Side-chain changes in a minibinder against a bacterial DUF1844 domain-containing protein

The starting design is a 94-residue minibinder that lays its third strand and first helix against a mostly helical surface of the target, a bacterial DUF1844 domain-containing protein. Structures and outcomes alike are computed rather than measured, with each effect reflecting how a structure prediction model scores the interface.

Target sequence: MDSTNAAVDFSGLILGFCSATLSYLGYGDGSVGRNLILARQNIDIIEMLHAKTKGNLNDDEKTLVEEVLFDLKAKFVEAAQLKKS

Starting binder sequence: SVRMILRPRGNTVSVYVFNPKGNIVLYLTFRRKAYGAEKLSDEEFARKVAERYSKIIIKFLLNNGIMTEEELKKMIIYIQDKDGKERPLFKAPQ

Here is the predicted structure of the unmutated complex.
Amino acid sequence: MDSTNAAVDFSGLILGFCSATLSYLGYGDGSVGRNLILARQNIDIIEMLHAKTKGNLNDDEKTLVEEVLFDLKAKFVEAAQLKKS
Amino acid sequence: SVRMILRPRGNTVSVYVFNPKGNIVLYLTFRRKAYGAEKLSDEEFARKVAERYSKIIIKFLLNNGIMTEEELKKMIIYIQDKDGKERPLFKAPQ
Repeated sequence: MDSTNAAVDFSGLILGFCSATLSYLGYGDGSVGRNLILARQNIDIIEMLHAKTKGNLNDDEKTLVEEVLFDLKAKFVEAAQLKKS
Repeated sequence: SVRMILRPRGNTVSVYVFNPKGNIVLYLTFRRKAYGAEKLSDEEFARKVAERYSKIIIKFLLNNGIMTEEELKKMIIYIQDKDGKERPLFKAPQ
């Protein structure tokens, strides 16, 4: 386990999943089709990463992953409601 | 041109990053409570968020090949006023 290098790369990893999730929710140029299944999977991955890194994140990393999860879940609910209507 | 826009909205600020084609490549929303920023003005809170995260975001964009170093050198970080008008907050590093 190498926690020192994970601190630098963790934020980038979270931002990568965030960017992919936004594309699946319909943000961006539309080159990736809307896909709520894959959007949910990415949110679940971020949530799993958050849980497995608990106690090992610096303040910036912890706040970033928490805010990303909160925001993506809200955006997912909005997108799911649009599909239903 | 590459743009990062900070949009304060009451309890939050949103950070948008646009590529040169004008498409969103990153969109994040941060709550005031998470940063102890309940008493800061919209601009003070937006500056706090930009100072904390702009380098992390720039590193992500570069390392993942989303933007080139030359594109990122030209990036201007903007704040959106409550009237919807954007103005520069920071200029790209030289």

The binder's strand makes backbone hydrogen bonds from V25 to target S19 and from R31 to target E67. Binder L26, L28 and F60 gather around target L15, while binder R52 forms a salt bridge with target D60. Each candidate carries one change to the reference, the best design up to that point.

The first candidate changes Y to S at position 27, where the strand's tyrosine rests against target Y27 and K75. The modelled interface improves, and this becomes the reference. Serine only grazes target C18, L22, D71 and K75, but binder T29 gains a hydrogen bond to target D71 and binder Y53 meets target D60. Removing the rigid ring may let the strand settle more comfortably.

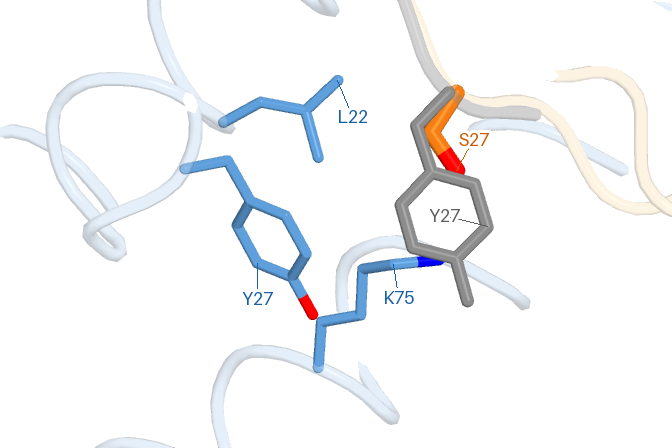
Y to S at position 27, with the old side chain in gray, the new one in orange, and target L22, Y27 and K75 in blue. Each close-up shows one of several predicted models, with close polar atoms joined by dashes; the text goes by what most predictions agree on, which may be fewer bonds.

Further along the strand, T to H at position 29 replaces the threonine that touches and hydrogen-bonds to target D71. This candidate is inferior by the score. Histidine still lies against the aspartate but loses the bond, probably because its ring cannot place a donor where the hydroxyl sits.

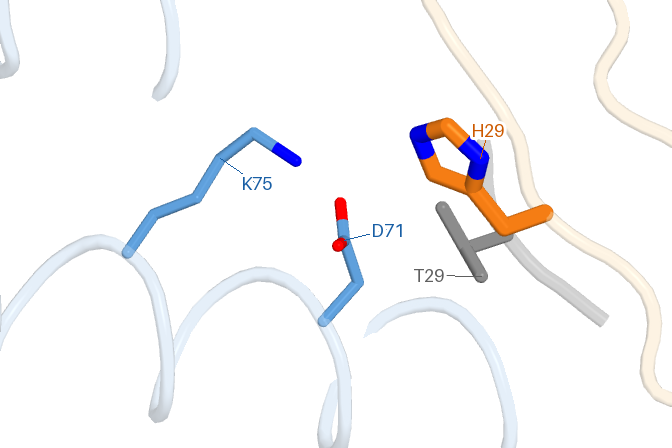
T to H at position 29, with target D71 and K75.

The change of F to Y at position 30 adds a hydroxyl to a strand residue that contacts target L64 and E67. It is predicted to impair binding severely. Tyrosine keeps only the E67 contact, and binder Y53 no longer packs against target D60. The hydroxyl may be hard to accommodate in this partly nonpolar spot.

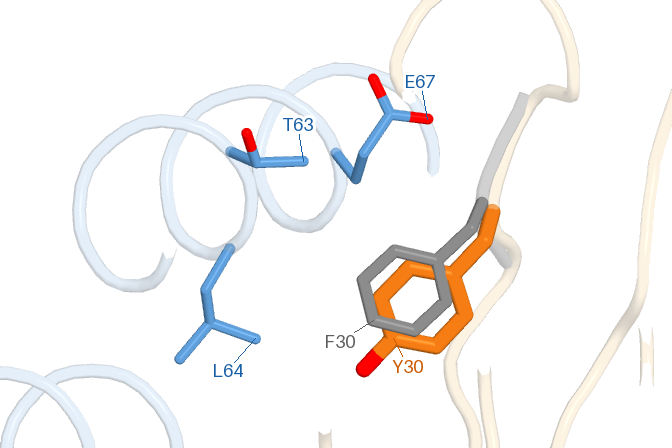
F to Y at position 30, with target T63, L64 and E67.

In the first helix, Y to E at position 53 removes a ring that lies against target D60 and L64 and hydrogen-bonds to the D60 backbone. The score is essentially unchanged, and the reference stands. Glutamate merely brushes target T63 and L64. New hydrogen bonds, from the binder T29 backbone to target D71 and from binder R52 to target T63, may offset the loss.

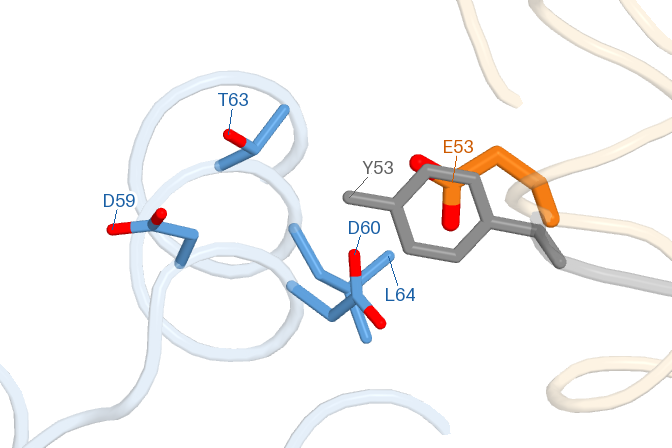
Y to E at position 53, with target D59, D60, T63 and L64.

The next candidate changes L to Y at position 26, a strand site touching target L15. By the model, it is far less likely to bind. Tyrosine reaches target L15, C18 and S19 and hydrogen-bonds to the L15 backbone, yet binder N23 loses target D29 and binder L28 loses target L15. The larger ring seems to make its contacts by displacing its neighbors.

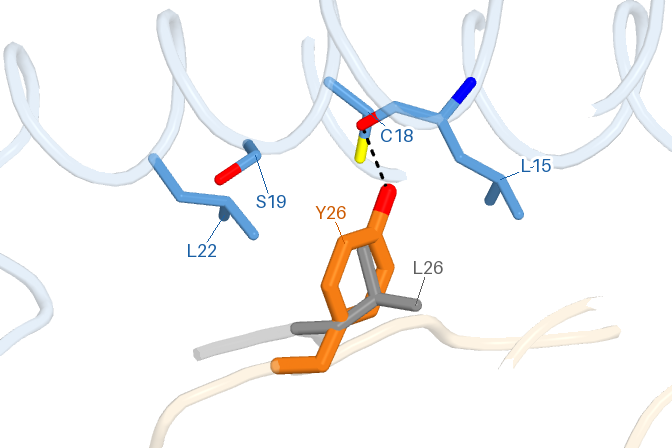
L to Y at position 26, with target L15, C18, S19 and L22.

Changing F to H at position 60 alters a helix residue that covers target L15, G16 and S19. The result is computed to be unfavorable. Histidine retains L15 and hydrogen-bonds to S19 but leaves G16, suggesting that a polar bond does not replace broad nonpolar coverage here.

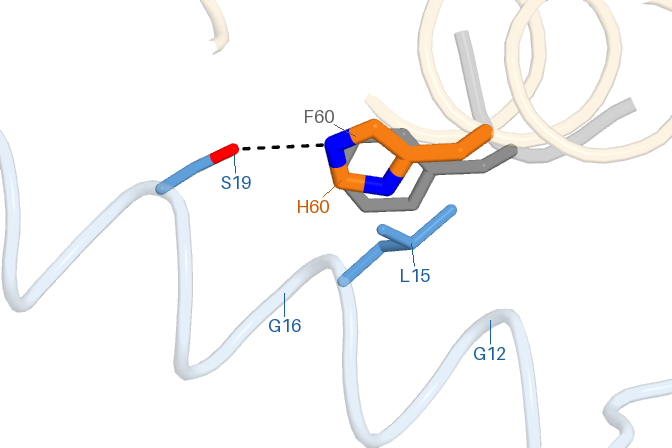
F to H at position 60, with target G12, L15, G16 and S19.

With R to F at position 31, the strand exchanges an arginine that lies against target F70 and holds target E67 through both a salt bridge and a backbone hydrogen bond. The modelled interface deteriorates sharply. The prediction is too uncertain for new contacts to be described, although loss of the charge pair is a plausible cause.

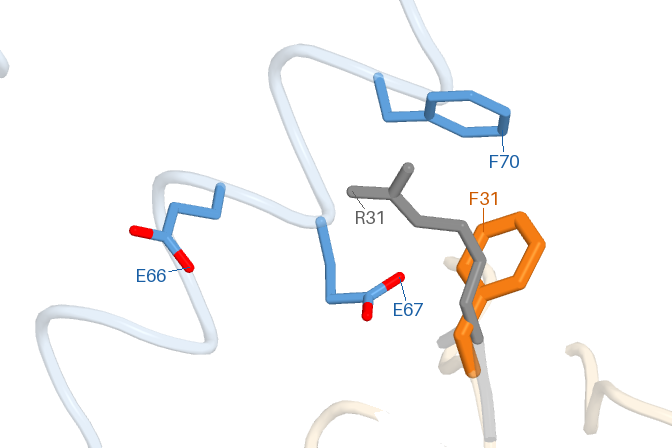
R to F at position 31, with target E66, E67 and F70.

The change of T to S at position 29 removes a methyl group from the residue bonded to target D71. It is computed to be neutral, and threonine stays. Serine preserves both the contact and the hydrogen bond, which, taken with the histidine result, points to the hydroxyl as the useful feature.

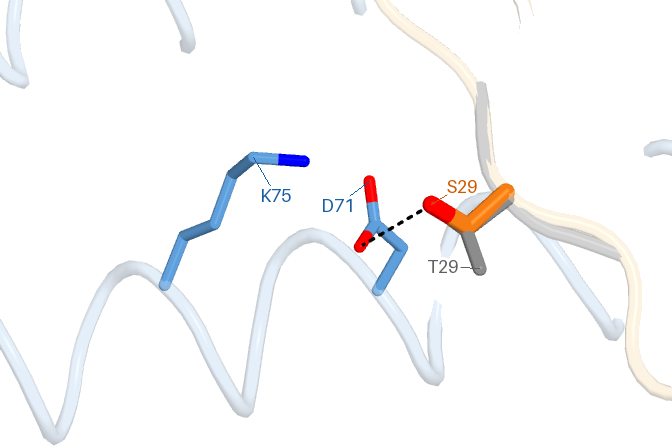
T to S at position 29, with target D71 and K75.

Another candidate changes F to W at position 60, over target L15, G16 and S19. It is superior by the score and becomes the reference. Tryptophan keeps those contacts and extends to target G12. Binder L26 also gains target C18 and S19, and binder R52 bonds to the backbone of target D59. The glycines probably leave a shallow patch on the target helix that suits a broad, largely nonpolar ring.

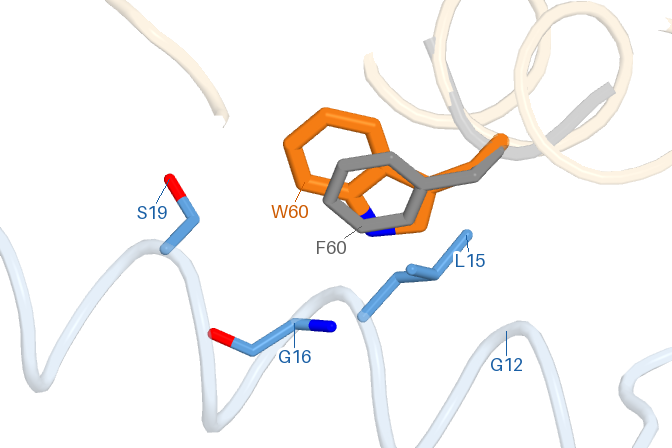
F to W at position 60, with target G12, L15, G16 and S19.

On this background, L to F at position 26 replaces a leucine touching target L15, C18 and S19. The change is computed to be strongly unfavorable. Phenylalanine retains only L15, binder V25 loses its backbone bond to target S19, and binder N23 leaves target D29. Binder L28 shifts from target L15 to V68 and D71, and the binder T29 backbone bonds to that aspartate. As with tyrosine, an aromatic ring appears to push the strand out of place.

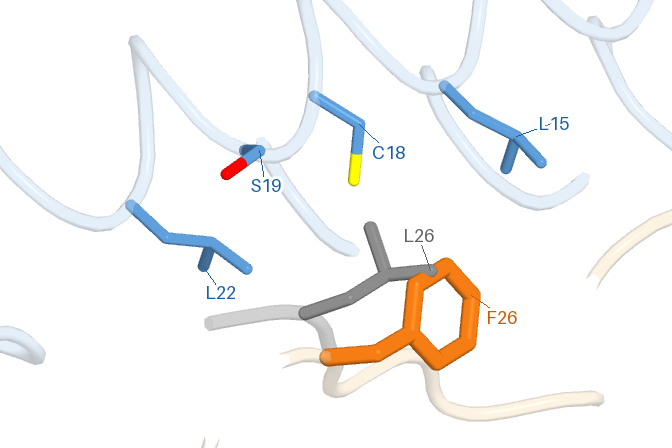
L to F at position 26, with target L15, C18, S19 and L22.

Changing S to M at position 27 lengthens a side chain that only skims target C18, L22 and D71. Predicted binding is much the same, so serine remains. Methionine contacts target L22, Y27 and K75, binder F30 reaches target T63, and binder K59 and N63 engage target A7. The added contacts bring no evident gain, but a flexible chain seems acceptable where the tyrosine ring is costly.

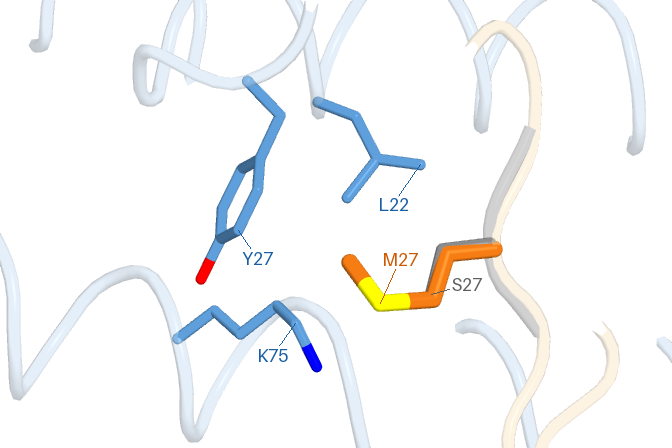
S to M at position 27, with target L22, Y27 and K75.

In the second helix, E to I at position 69 replaces a glutamate in marginal contact with target M1. The candidate scores about level with the reference and is not kept. Isoleucine has no consistent target partner, as expected of a peripheral site.

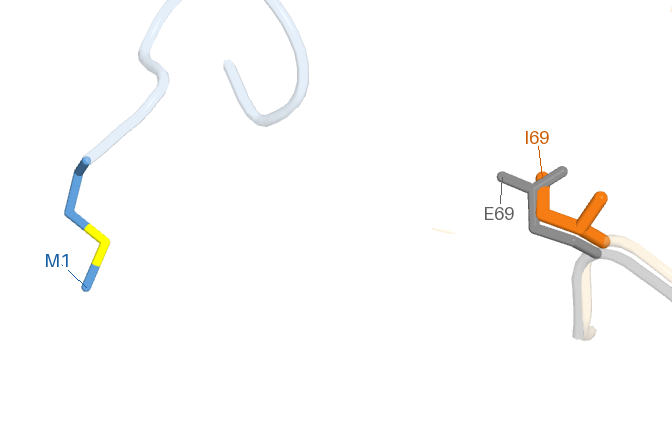
E to I at position 69, with target M1.

The change of Q to Y at position 80 concerns a fourth-strand residue with no stable target contact. The modelled interface holds steady, and glutamine is retained. Tyrosine likewise finds no partner, although binder F30 picks up target T63.

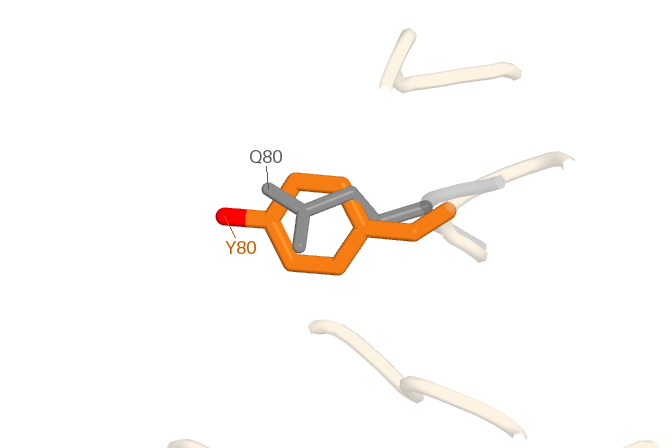
Q to Y at position 80, with no target residue near enough to be drawn.

Back in the first helix, K to I at position 59 replaces a lysine that forms a salt bridge with target D9 and hydrogen-bonds to the backbone of target A7. The model rates this candidate less likely to bind. Isoleucine only grazes target N5, and the penalty probably reflects its inability to make either polar interaction.

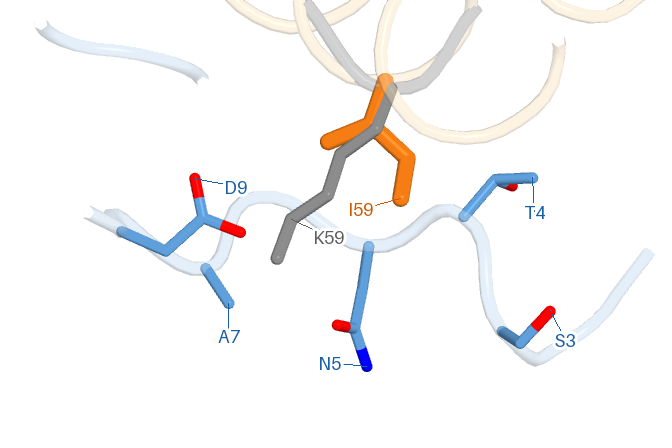
K to I at position 59, with target S3, T4, N5, A7 and D9.

Changing F to H at position 30 alters the ring that now rests on target E67. This is predicted to impair binding. Histidine scarcely reaches that glutamate, and binder Y53 loses its packing against target D60. New contacts from binder S27, T29 and A34 to target L22, D71 and E67, respectively, do not compensate. Together with tyrosine, this suggests a preference for a nonpolar ring.

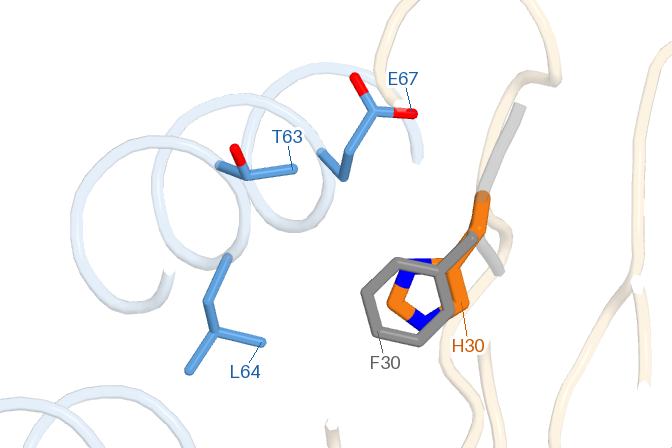
F to H at position 30, with target T63, L64 and E67.

In the loop after the third strand, Y to V at position 35 replaces a tyrosine leaning on target T63. The change is computed to be favorable and is carried forward. Valine itself hardly touches T63, but binder F30 now meets that threonine and binder A34 meets target E67. A smaller side chain may let these neighbors approach the target helix.

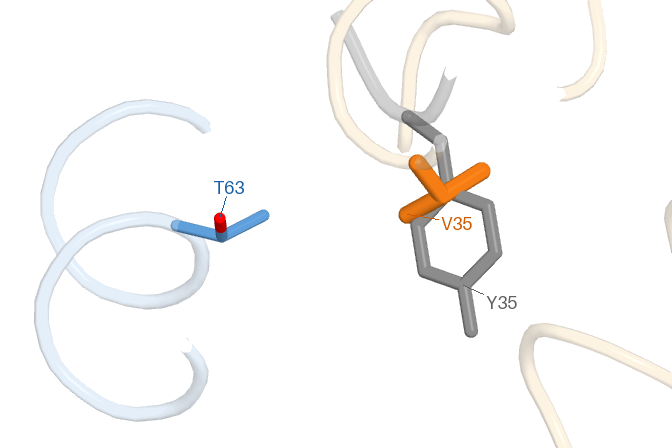
Y to V at position 35, with target T63.

The change of I to T at position 57 affects a first-helix residue at the fringe of target L15. It makes no appreciable difference to the score, and isoleucine stays. Threonine is similarly marginal. Binder F30 gains target L64 and binder I56 gains target S11, while binder Y53 loses its bond to the target L64 backbone, shifts that may cancel out.

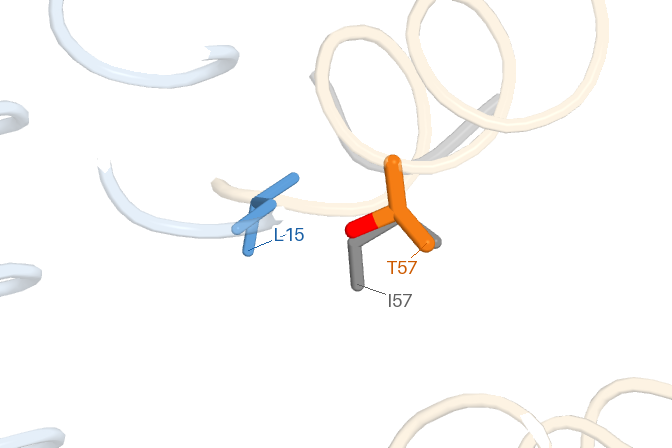
I to T at position 57, with target L15.

The best design overall combines Y to S at position 27, F to W at position 60 and Y to V at position 35. It is far superior to the starting design by the score, and its interface is predicted with confidence.

Final binder sequence: SVRMILRPRGNTVSVYVFNPKGNIVLSLTFRRKAVGAEKLSDEEFARKVAERYSKIIIKWLLNNGIMTEEELKKMIIYIQDKDGKERPLFKAPQ

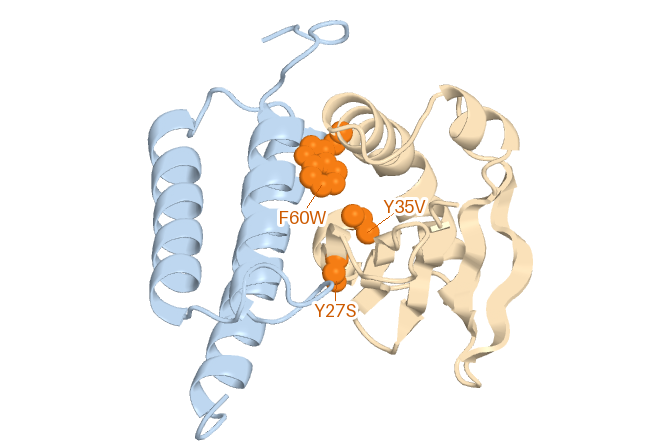
The final complex, with the target in pale blue, the binder in pale orange, and side chains that differ from the start as orange spheres.

The predictions favor a binder strand anchored by backbone hydrogen bonds to target S19 and E67, with a nonpolar cluster around target L15. That cluster uses binder leucines 26 and 28 and a broad ring at position 60, where tryptophan covers target G12 and G16. Phenylalanine is preferred at binder position 30. The favored polar partners are a small hydroxyl side chain at 29 for target D71, arginine at 31 for target E67 and lysine at 59 for target D9. Binder R52 also pairs with target D60, although no candidate tests it.

Serine or methionine at binder position 27 and valine at 35 fare better than tyrosine, while positions 53, 57, 69 and 80 tolerate the changes tried. The predictions argue against aromatic rings at 26, more polar rings at 30, histidine at 29 or 60, and nonpolar replacements for the positive charges at 31 and 59.